# Substitutions in a minibinder against a bacterial carrier domain

The binder covers a patch of a bacterial carrier domain-containing protein where a helix lies beside a loop. The helix presents valine, leucine and methionine among acidic side chains. The loop runs from a tyrosine through several small residues into a short helical stretch bearing proline and phenylalanine.

Target sequence: MKPDLSEYVASRVAILDRVRRILRDTMKLKIEAEAIDPDAPLFGTGLGMDSVDAVELLMQLDSVFGLYLAGSPQDFVKIRTVNTIVDAVMELGDEP

Starting minibinder, 64 residues: SPERERRRARYRRVVKFIHRRLWRLVREDMGEEPTPELLLRLFREMHPDFSDEQVELFKEELAQ

Structure prediction before any mutation:
Amino acid sequence: MKPDLSEYVASRVAILDRVRRILRDTMKLKIEAEAIDPDAPLFGTGLGMDSVDAVELLMQLDSVFGLYLAGSPQDFVKIRTVNTIVDAVMELGDEP
Amino acid sequence: SPERERRRARYRRVVKFIHRRLWRLVREDMGEEPTPELLLRLFREMHPDFSDEQVELFKEELAQ
């Protein structure tokens, strides 16, 4: 895949914005979506997401982006931060 | 209470999603029969931090 760099950046920003909103709404965060640090850990000392939260997030990402993740531990690596989610969406979203 | 019902409904949606994905994993990727025993074992291995309540809801889902 060799998209124009400008087009890639624009696409990434749009996906980032959508992922932040999904995360805020799914986790019921009391901060603005734009305030979510895209590199902050979602699990543990970051946002404190647990496995149930992670599955709910995967459900929403599936619905919005068509990621078709199995919910396995390997998929949880893809949702460690907002940025890793955006990476997964850009790699896996739409089609194979 | 309304909060307990909402939490239980949340858990049901989560376990139904997991059930569907594990069923697909077993049938399509592993080429095996998605028996309730196998699906429960995979659920426990992949989600070891789920509470007893969530495990029971998954078992209820398998029974349907």
């Amino acid at each position: 895949m060799k998209p124009d760099l400008s087009e890639y950046v624009a696409s990434r920003v749009a996906i980032l914005d959508r992922v932040r909103r999904i995360l805020r709404d799914t986790m019921k965060l009391k901060i603005e979506a734009e305030a979510i640090d895209p590199d902050a850990p979602l699990f543990g000392t970051g946002l404190g997401m647990d496995s149930v939260d992670a599955v709910e997030l995967l459900m929403q990402l599936d619905s919005v982006f068509g990621l078709y993740l199995a919910g396995s531990p390997q998929d949880f690596v893809k949702i460690r931060t907002v940025n890793t989610i955006v990476d997964a969406v850009m790699e896996l979203g739409d089609e194979p | 209470s309304p909060e307990r019902e909402r939490r239980r409904a949340r858990y049901r949606r989560v376990v139904k999603f997991i059930h569907r994905r594990l069923w697909r994993l077993v049938r399509e990727d592993m080429g095996e029969e998605p028996t309730p025993e196998l699906l429960l074992r995979l659920f426990r291995e992949m989600h070891p931090d789920f509470s007893d309540e969530q495990v029971e809801l998954f078992k209820e889902e398998l029974a349907q």

On the target, the helical part of the patch spans S51 to D62 and the loop Y68 to S72, followed by P73 and F76. None of these binders has been made or assayed, so every structure and binding effect is a prediction. Each candidate is built on the working design, the best so far, and compared with it.

## F17Y and R21D

The pair F17Y and R21D is disfavored by the calculation. It adds a hydroxyl and reverses a charge on binder helix 1. Neither the start nor this candidate has a reliable placement on the target, so contacts cannot explain the result.

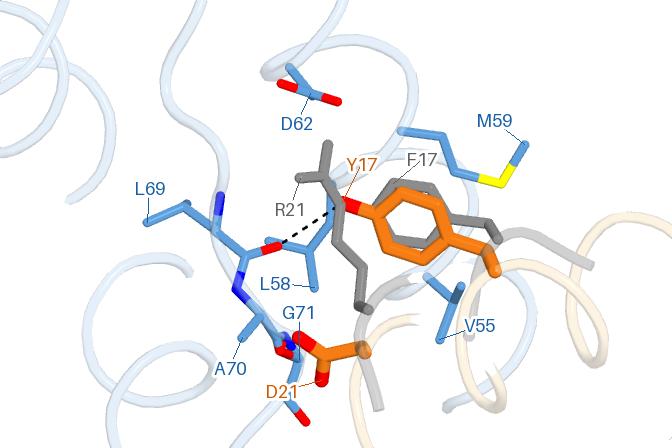
F17Y and R21D near target V55, D62 and A70, with old side chains gray, new ones orange and target residues blue. The close-ups each come from a single predicted structure, whose polar contacts are dashed; the text counts only contacts that most of the models share.

## F50L

With F50L, computed binding goes down. A smaller aliphatic side chain replaces an aromatic ring in a binder loop, and the docking remains uncertain.

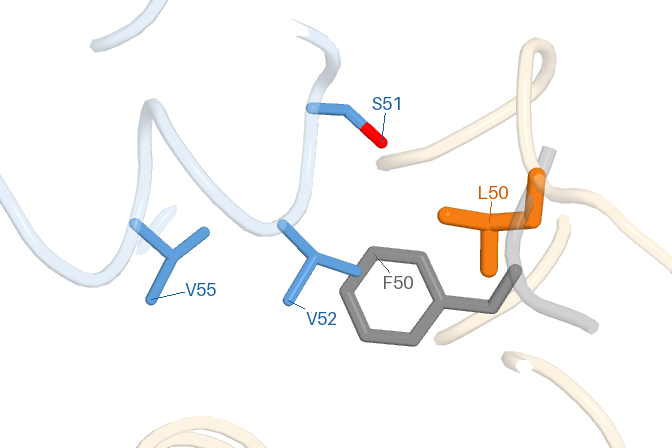
F50L beside target S51, V52 and V55.

## V14I

V14I leaves the ranking about the same and is not kept. The extra methylene on helix 1 does not settle where the binder sits.

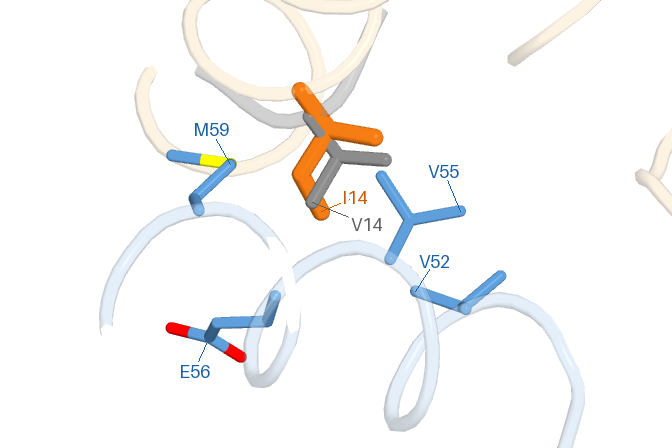
V14I with target V52, V55, E56 and M59.

## D49K and F50T

Together, D49K and F50T rank lower. The binder loop reverses a charge and trades its ring for a small polar group, but there is still no dependable complex to interpret.

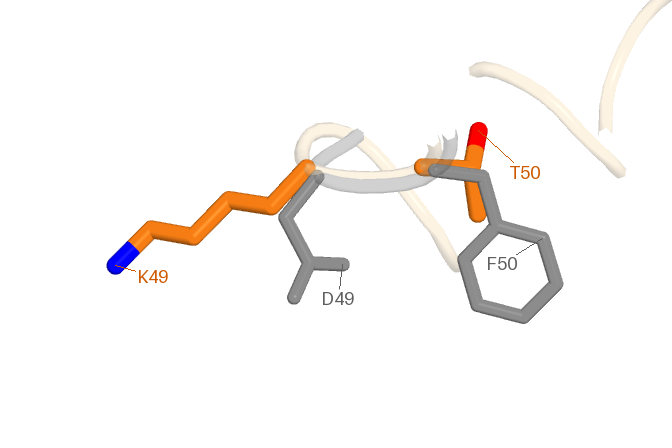
D49K and F50T, with the old binder laid onto the new pose and no target residue close enough to draw.

## M46L and F50H

The calculation disfavors M46L with F50H. Helix 2 gains a branched side chain and the loop a more polar ring, while placement stays unresolved. All three candidates lacking F50 have ranked lower, which suggests that phenylalanine suits this position, though only F50L tests it alone.

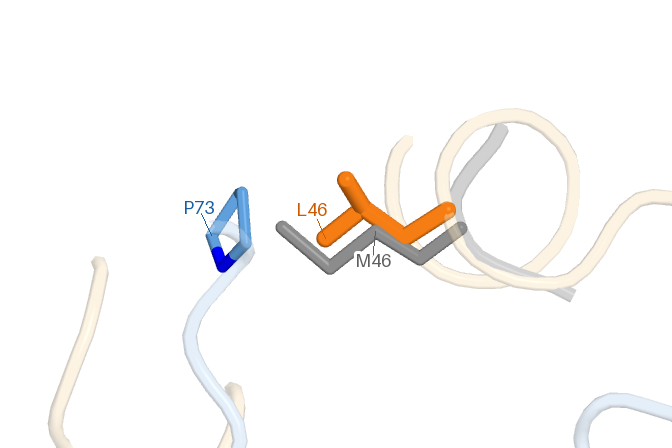
M46L near target P73, with the old binder laid onto the new pose.

## L25Y and M46F

Computed binding goes up with L25Y and M46F, and both enter the working design. The binder now has a well-defined position, with its Y25 on helix 1 against target A70 and its F46 on helix 2 against target S72 and P73. Broad rings plausibly suit this stretch, where small side chains leave the backbone accessible. This comparison cannot divide the credit between them.

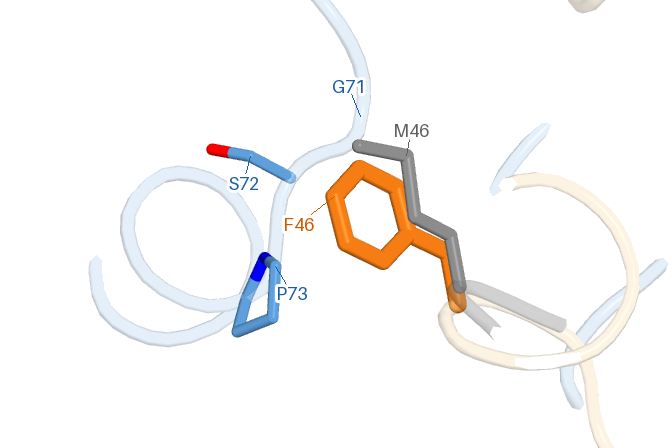
M46F beside target G71, S72 and P73.

## Q54S

Q54S makes no appreciable difference to computed binding and is set aside. The glutamine on helix 3 only grazes target V52, and serine makes no lasting contact. Elsewhere, binder H47 meets target G71 and binder F50 meets target V55, without net benefit. The glutamine appears to contribute little.

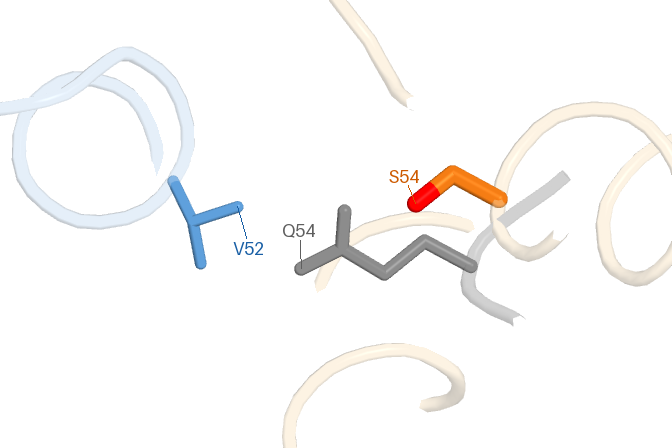
Q54S near target V52.

## I18Q and Y25R

The candidate carrying I18Q and Y25R ranks lower. In the working design, I18 rests on target V55 and Y25 on target A70. With these two helix 1 residues made polar or charged, the placement becomes uncertain again. Lost nonpolar packing at either site is a likely cause.

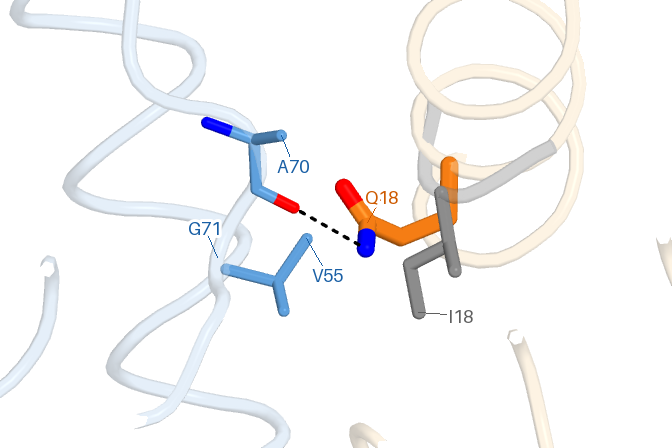
I18Q with target V55, A70 and G71.

## R10L and R21Q

Combining R10L with R21Q sends computed binding down. Binder R10 lies against target V52 and E56 and forms salt bridges with D53 and E56. Binder R21 pairs with target D62 and touches Y68 and A70. Without these helix 1 arginines the binder no longer docks reliably, perhaps because it complements the acidic surface less well.

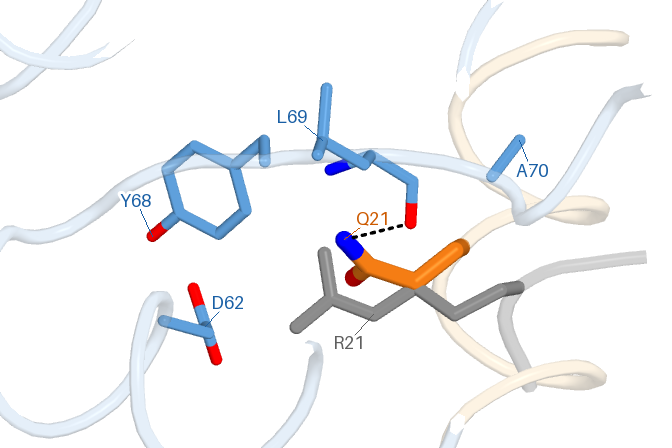
R21Q, from the paired substitution, near target D62, Y68, L69 and A70.

## R21Q

On its own, R21Q is strongly favored by the calculation and is carried forward. Glutamine keeps contact with target Y68 and hydrogen-bonds to the backbone of L69, while binder R20 takes over the salt bridge to target D62. Binder Y25 gains a backbone hydrogen bond with target Y68, and binder F50 reaches target V55.

The shorter, neutral amide seems to fit the target loop while a neighbor supplies the charge. The previous candidate differs from this one only by R10L, which points to the loss of R10 as the cause of that decline. A useful substitution can be hidden by its partner.

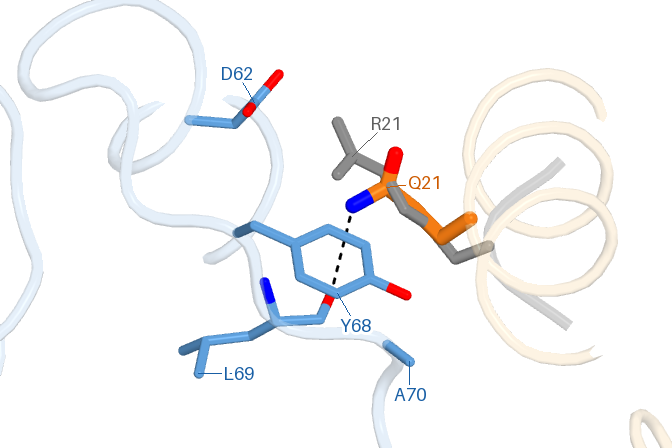
R21Q alone, near target D62, Y68, L69 and A70.

## I18R and D29Q

I18R with D29Q is disfavored. On helix 1, R18 still touches target V55, adds G71 and hydrogen-bonds to the backbone of A70 and G71. Position 29 shifts its faint contact from target Y68 to A70. Despite some new packing elsewhere, binder F17 loses target V55, binder F46 loses target G71, and binder Y25 loses its bond to target Y68. The new hydrogen bonds may not repay that disruption and the cost of placing a charge beside valine.

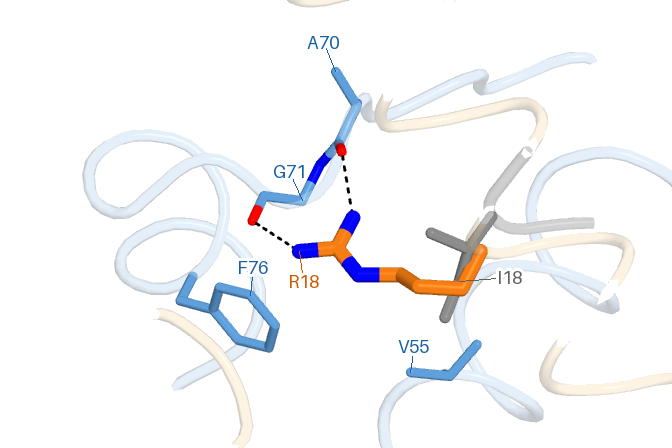
I18R among target V55, A70, G71 and F76.

## V26A and Q54L

V26A and Q54L together rank higher, and both are kept. Binder position 26 makes no persistent target contact before or after, and L54 only brushes target V52, as glutamine did. Binder F50 even loses its contact with target V55. The contacts do not explain this gain. Alanine and leucine both form helices readily, so an effect on the binder's own fold is possible.

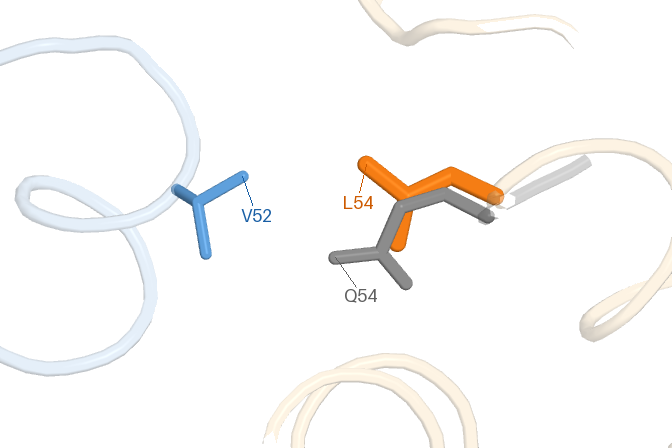
Q54L near target V52.

## V14Q and L22I

Computed binding falls sharply with V14Q and L22I. On helix 1, Q14 retains the valine's contact with target V55, adds M59, and hydrogen-bonds to E56 and the backbone of V52. Position 22 stays marginal to target A70. Although binder Q21 and F50 gain some packing, R10 loses its packing against target V52 and E56 and its salt bridge to D53.

The longer, polar glutamine may displace R10, whereas isoleucine was tolerated here in the starting design. A contribution from L22I cannot be excluded.

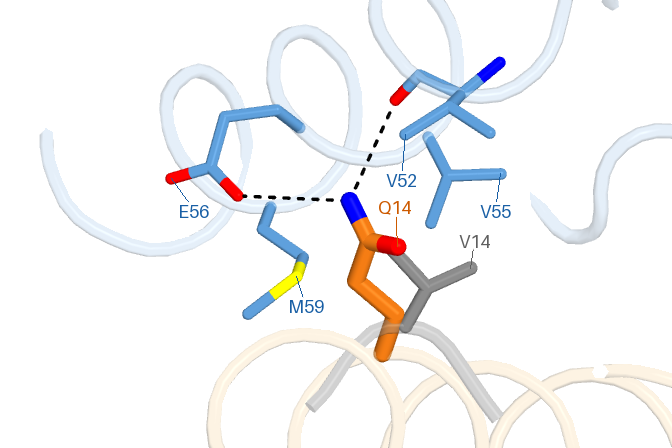
V14Q with target V52, V55, E56 and M59.

## H47Y and A63N

The calculation favors H47Y with A63N, and both join the working design. In the binder loop, histidine only skims target V55, G71 and F76. Tyrosine settles against V55 and F76 and hydrogen-bonds to the backbone of A70. Binder Q21 also gains contact with target A70, and binder D29 a hydrogen bond to target Y68.

Tyrosine's larger ring and terminal hydroxyl seem suited to a nonpolar patch edged by backbone. Position 63 on helix 3 makes no stable target contact in either form, so H47Y is the likelier contributor, though it is not tested alone.

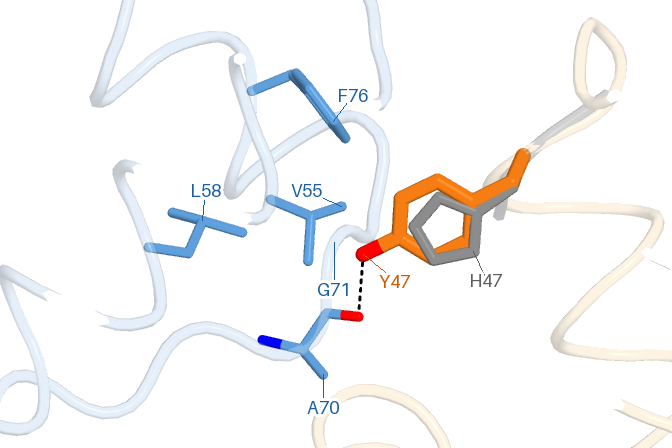
H47Y among target V55, L58, A70, G71 and F76.

## F46M

Restoring methionine with F46M ranks far lower. The phenylalanine spans target A70, G71, S72 and P73, while methionine reaches only G71 and S72. Binder F17 picks up target A70, but binder Y25 loses it, and binder D29 loses its bond to target Y68. This single substitution isolates the predicted value of F46, probably because a flat, rigid ring covers the loop better than a flexible chain.

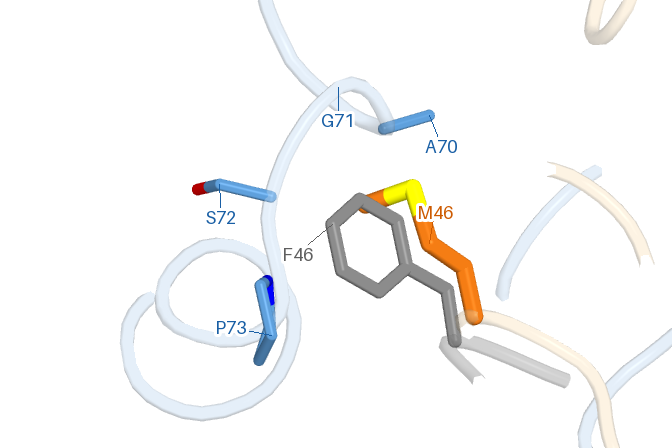
F46M against target A70, G71, S72 and P73.

## L22M and D29Y

With L22M and D29Y, computed binding goes down. Binder position 22 still hardly reaches target A70. Y29 gives up the aspartate's hydrogen bond to target Y68 and finds no lasting replacement. That loss may explain the decline, although the methionine could also matter.

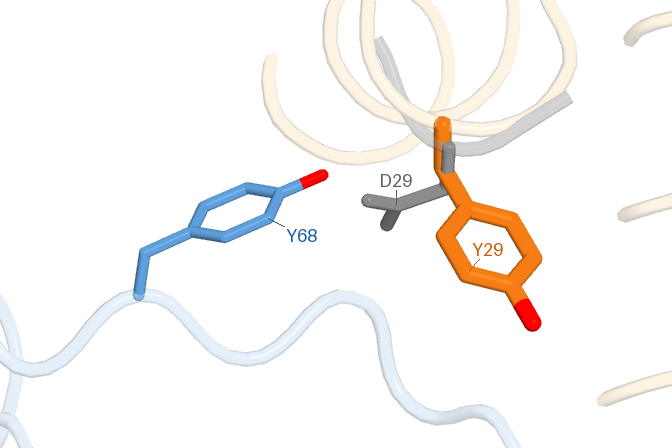
D29Y near target Y68.

## Q21N and Y47H

Q21N combined with Y47H is disfavored by the calculation. Asparagine keeps the contact with target Y68 and the bond to the L69 backbone, and adds a backbone hydrogen bond with Y68, but no longer reaches A70. Histidine retains only a glancing contact with target V55, and binder D29 loses its bond to target Y68. Both new side chains are shorter, and the greater loss of contact at position 47 suggests that more of the cost lies there.

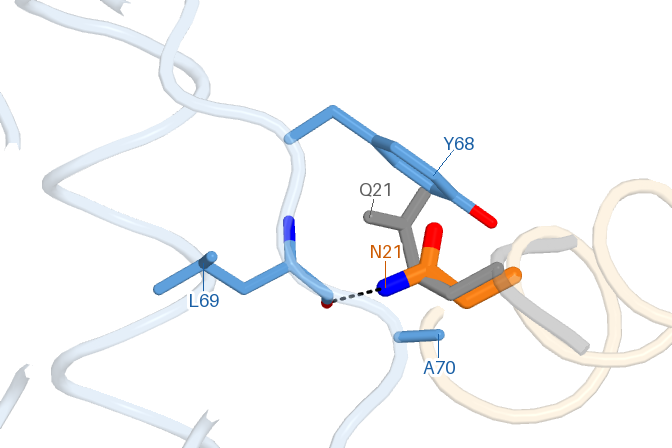
Q21N beside target Y68, L69 and A70.

## L54R

L54R ranks much lower. Arginine, like leucine, only grazes target V52, and binder Q21 gains a backbone hydrogen bond with target Y68, so the contacts do not account for the drop. Since glutamine and serine performed alike here, the trouble may be a long, charged side chain disturbing the binder itself.

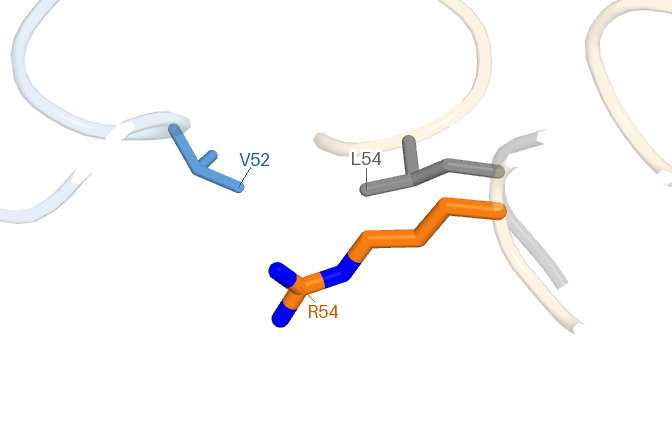
L54R near target V52.

## The resulting design

The best design overall is the candidate that introduces H47Y and A63N. It also carries R21Q, L25Y, V26A, M46F and Q54L, ranks far higher than the start, and has a confidently predicted interface.

Final sequence: SPERERRRARYRRVVKFIHRQLWRYAREDMGEEPTPELLLRLFREFYPDFSDELVELFKEELNQ

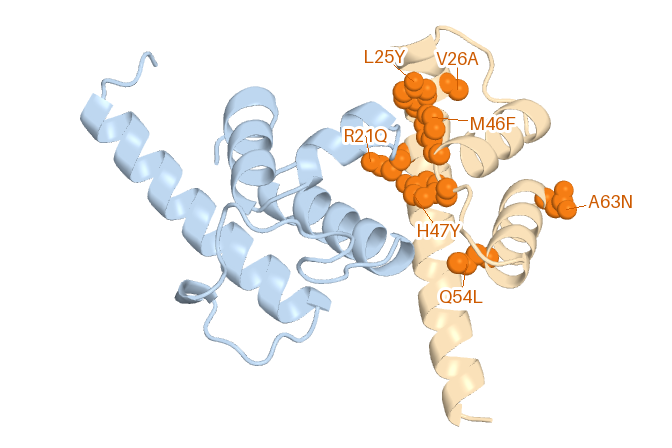
The whole final complex, with the target pale blue, the binder pale orange and side chains that differ from the start as orange spheres.

## What this target wants from a binder

Along the target helix, the predictions favor nonpolar packing flanked by positive charge. Binder V14, F17 and I18 gather around target V55, with F17 extending to L58 and M59, while binder Y11 and F50 cover target V52. At one end binder R10 pairs with target D53 and E56, and at the other binder R20 pairs with target D62.

Along the target loop, they favor aromatic rings and well-placed hydrogen bonds. Binder F46 covers target A70 through P73, binder Y47 links target V55 and F76 to the A70 backbone, and binder Q21 bonds to the target L69 backbone. Binder R24, Y25 and D29 engage target Y68. Q21 and F46 have the clearest support, since each is isolated by a single substitution with a large effect.

The predictions argue against removing binder R10, replacing the ring at 46 or 50, or putting arginine at 54. Paired substitutions also caution, less decisively, against polar or charged side chains at 14 and 18, histidine at 47 and tyrosine at 29. Added hydrogen bonds tend to be favored when the surrounding packing and salt bridges survive.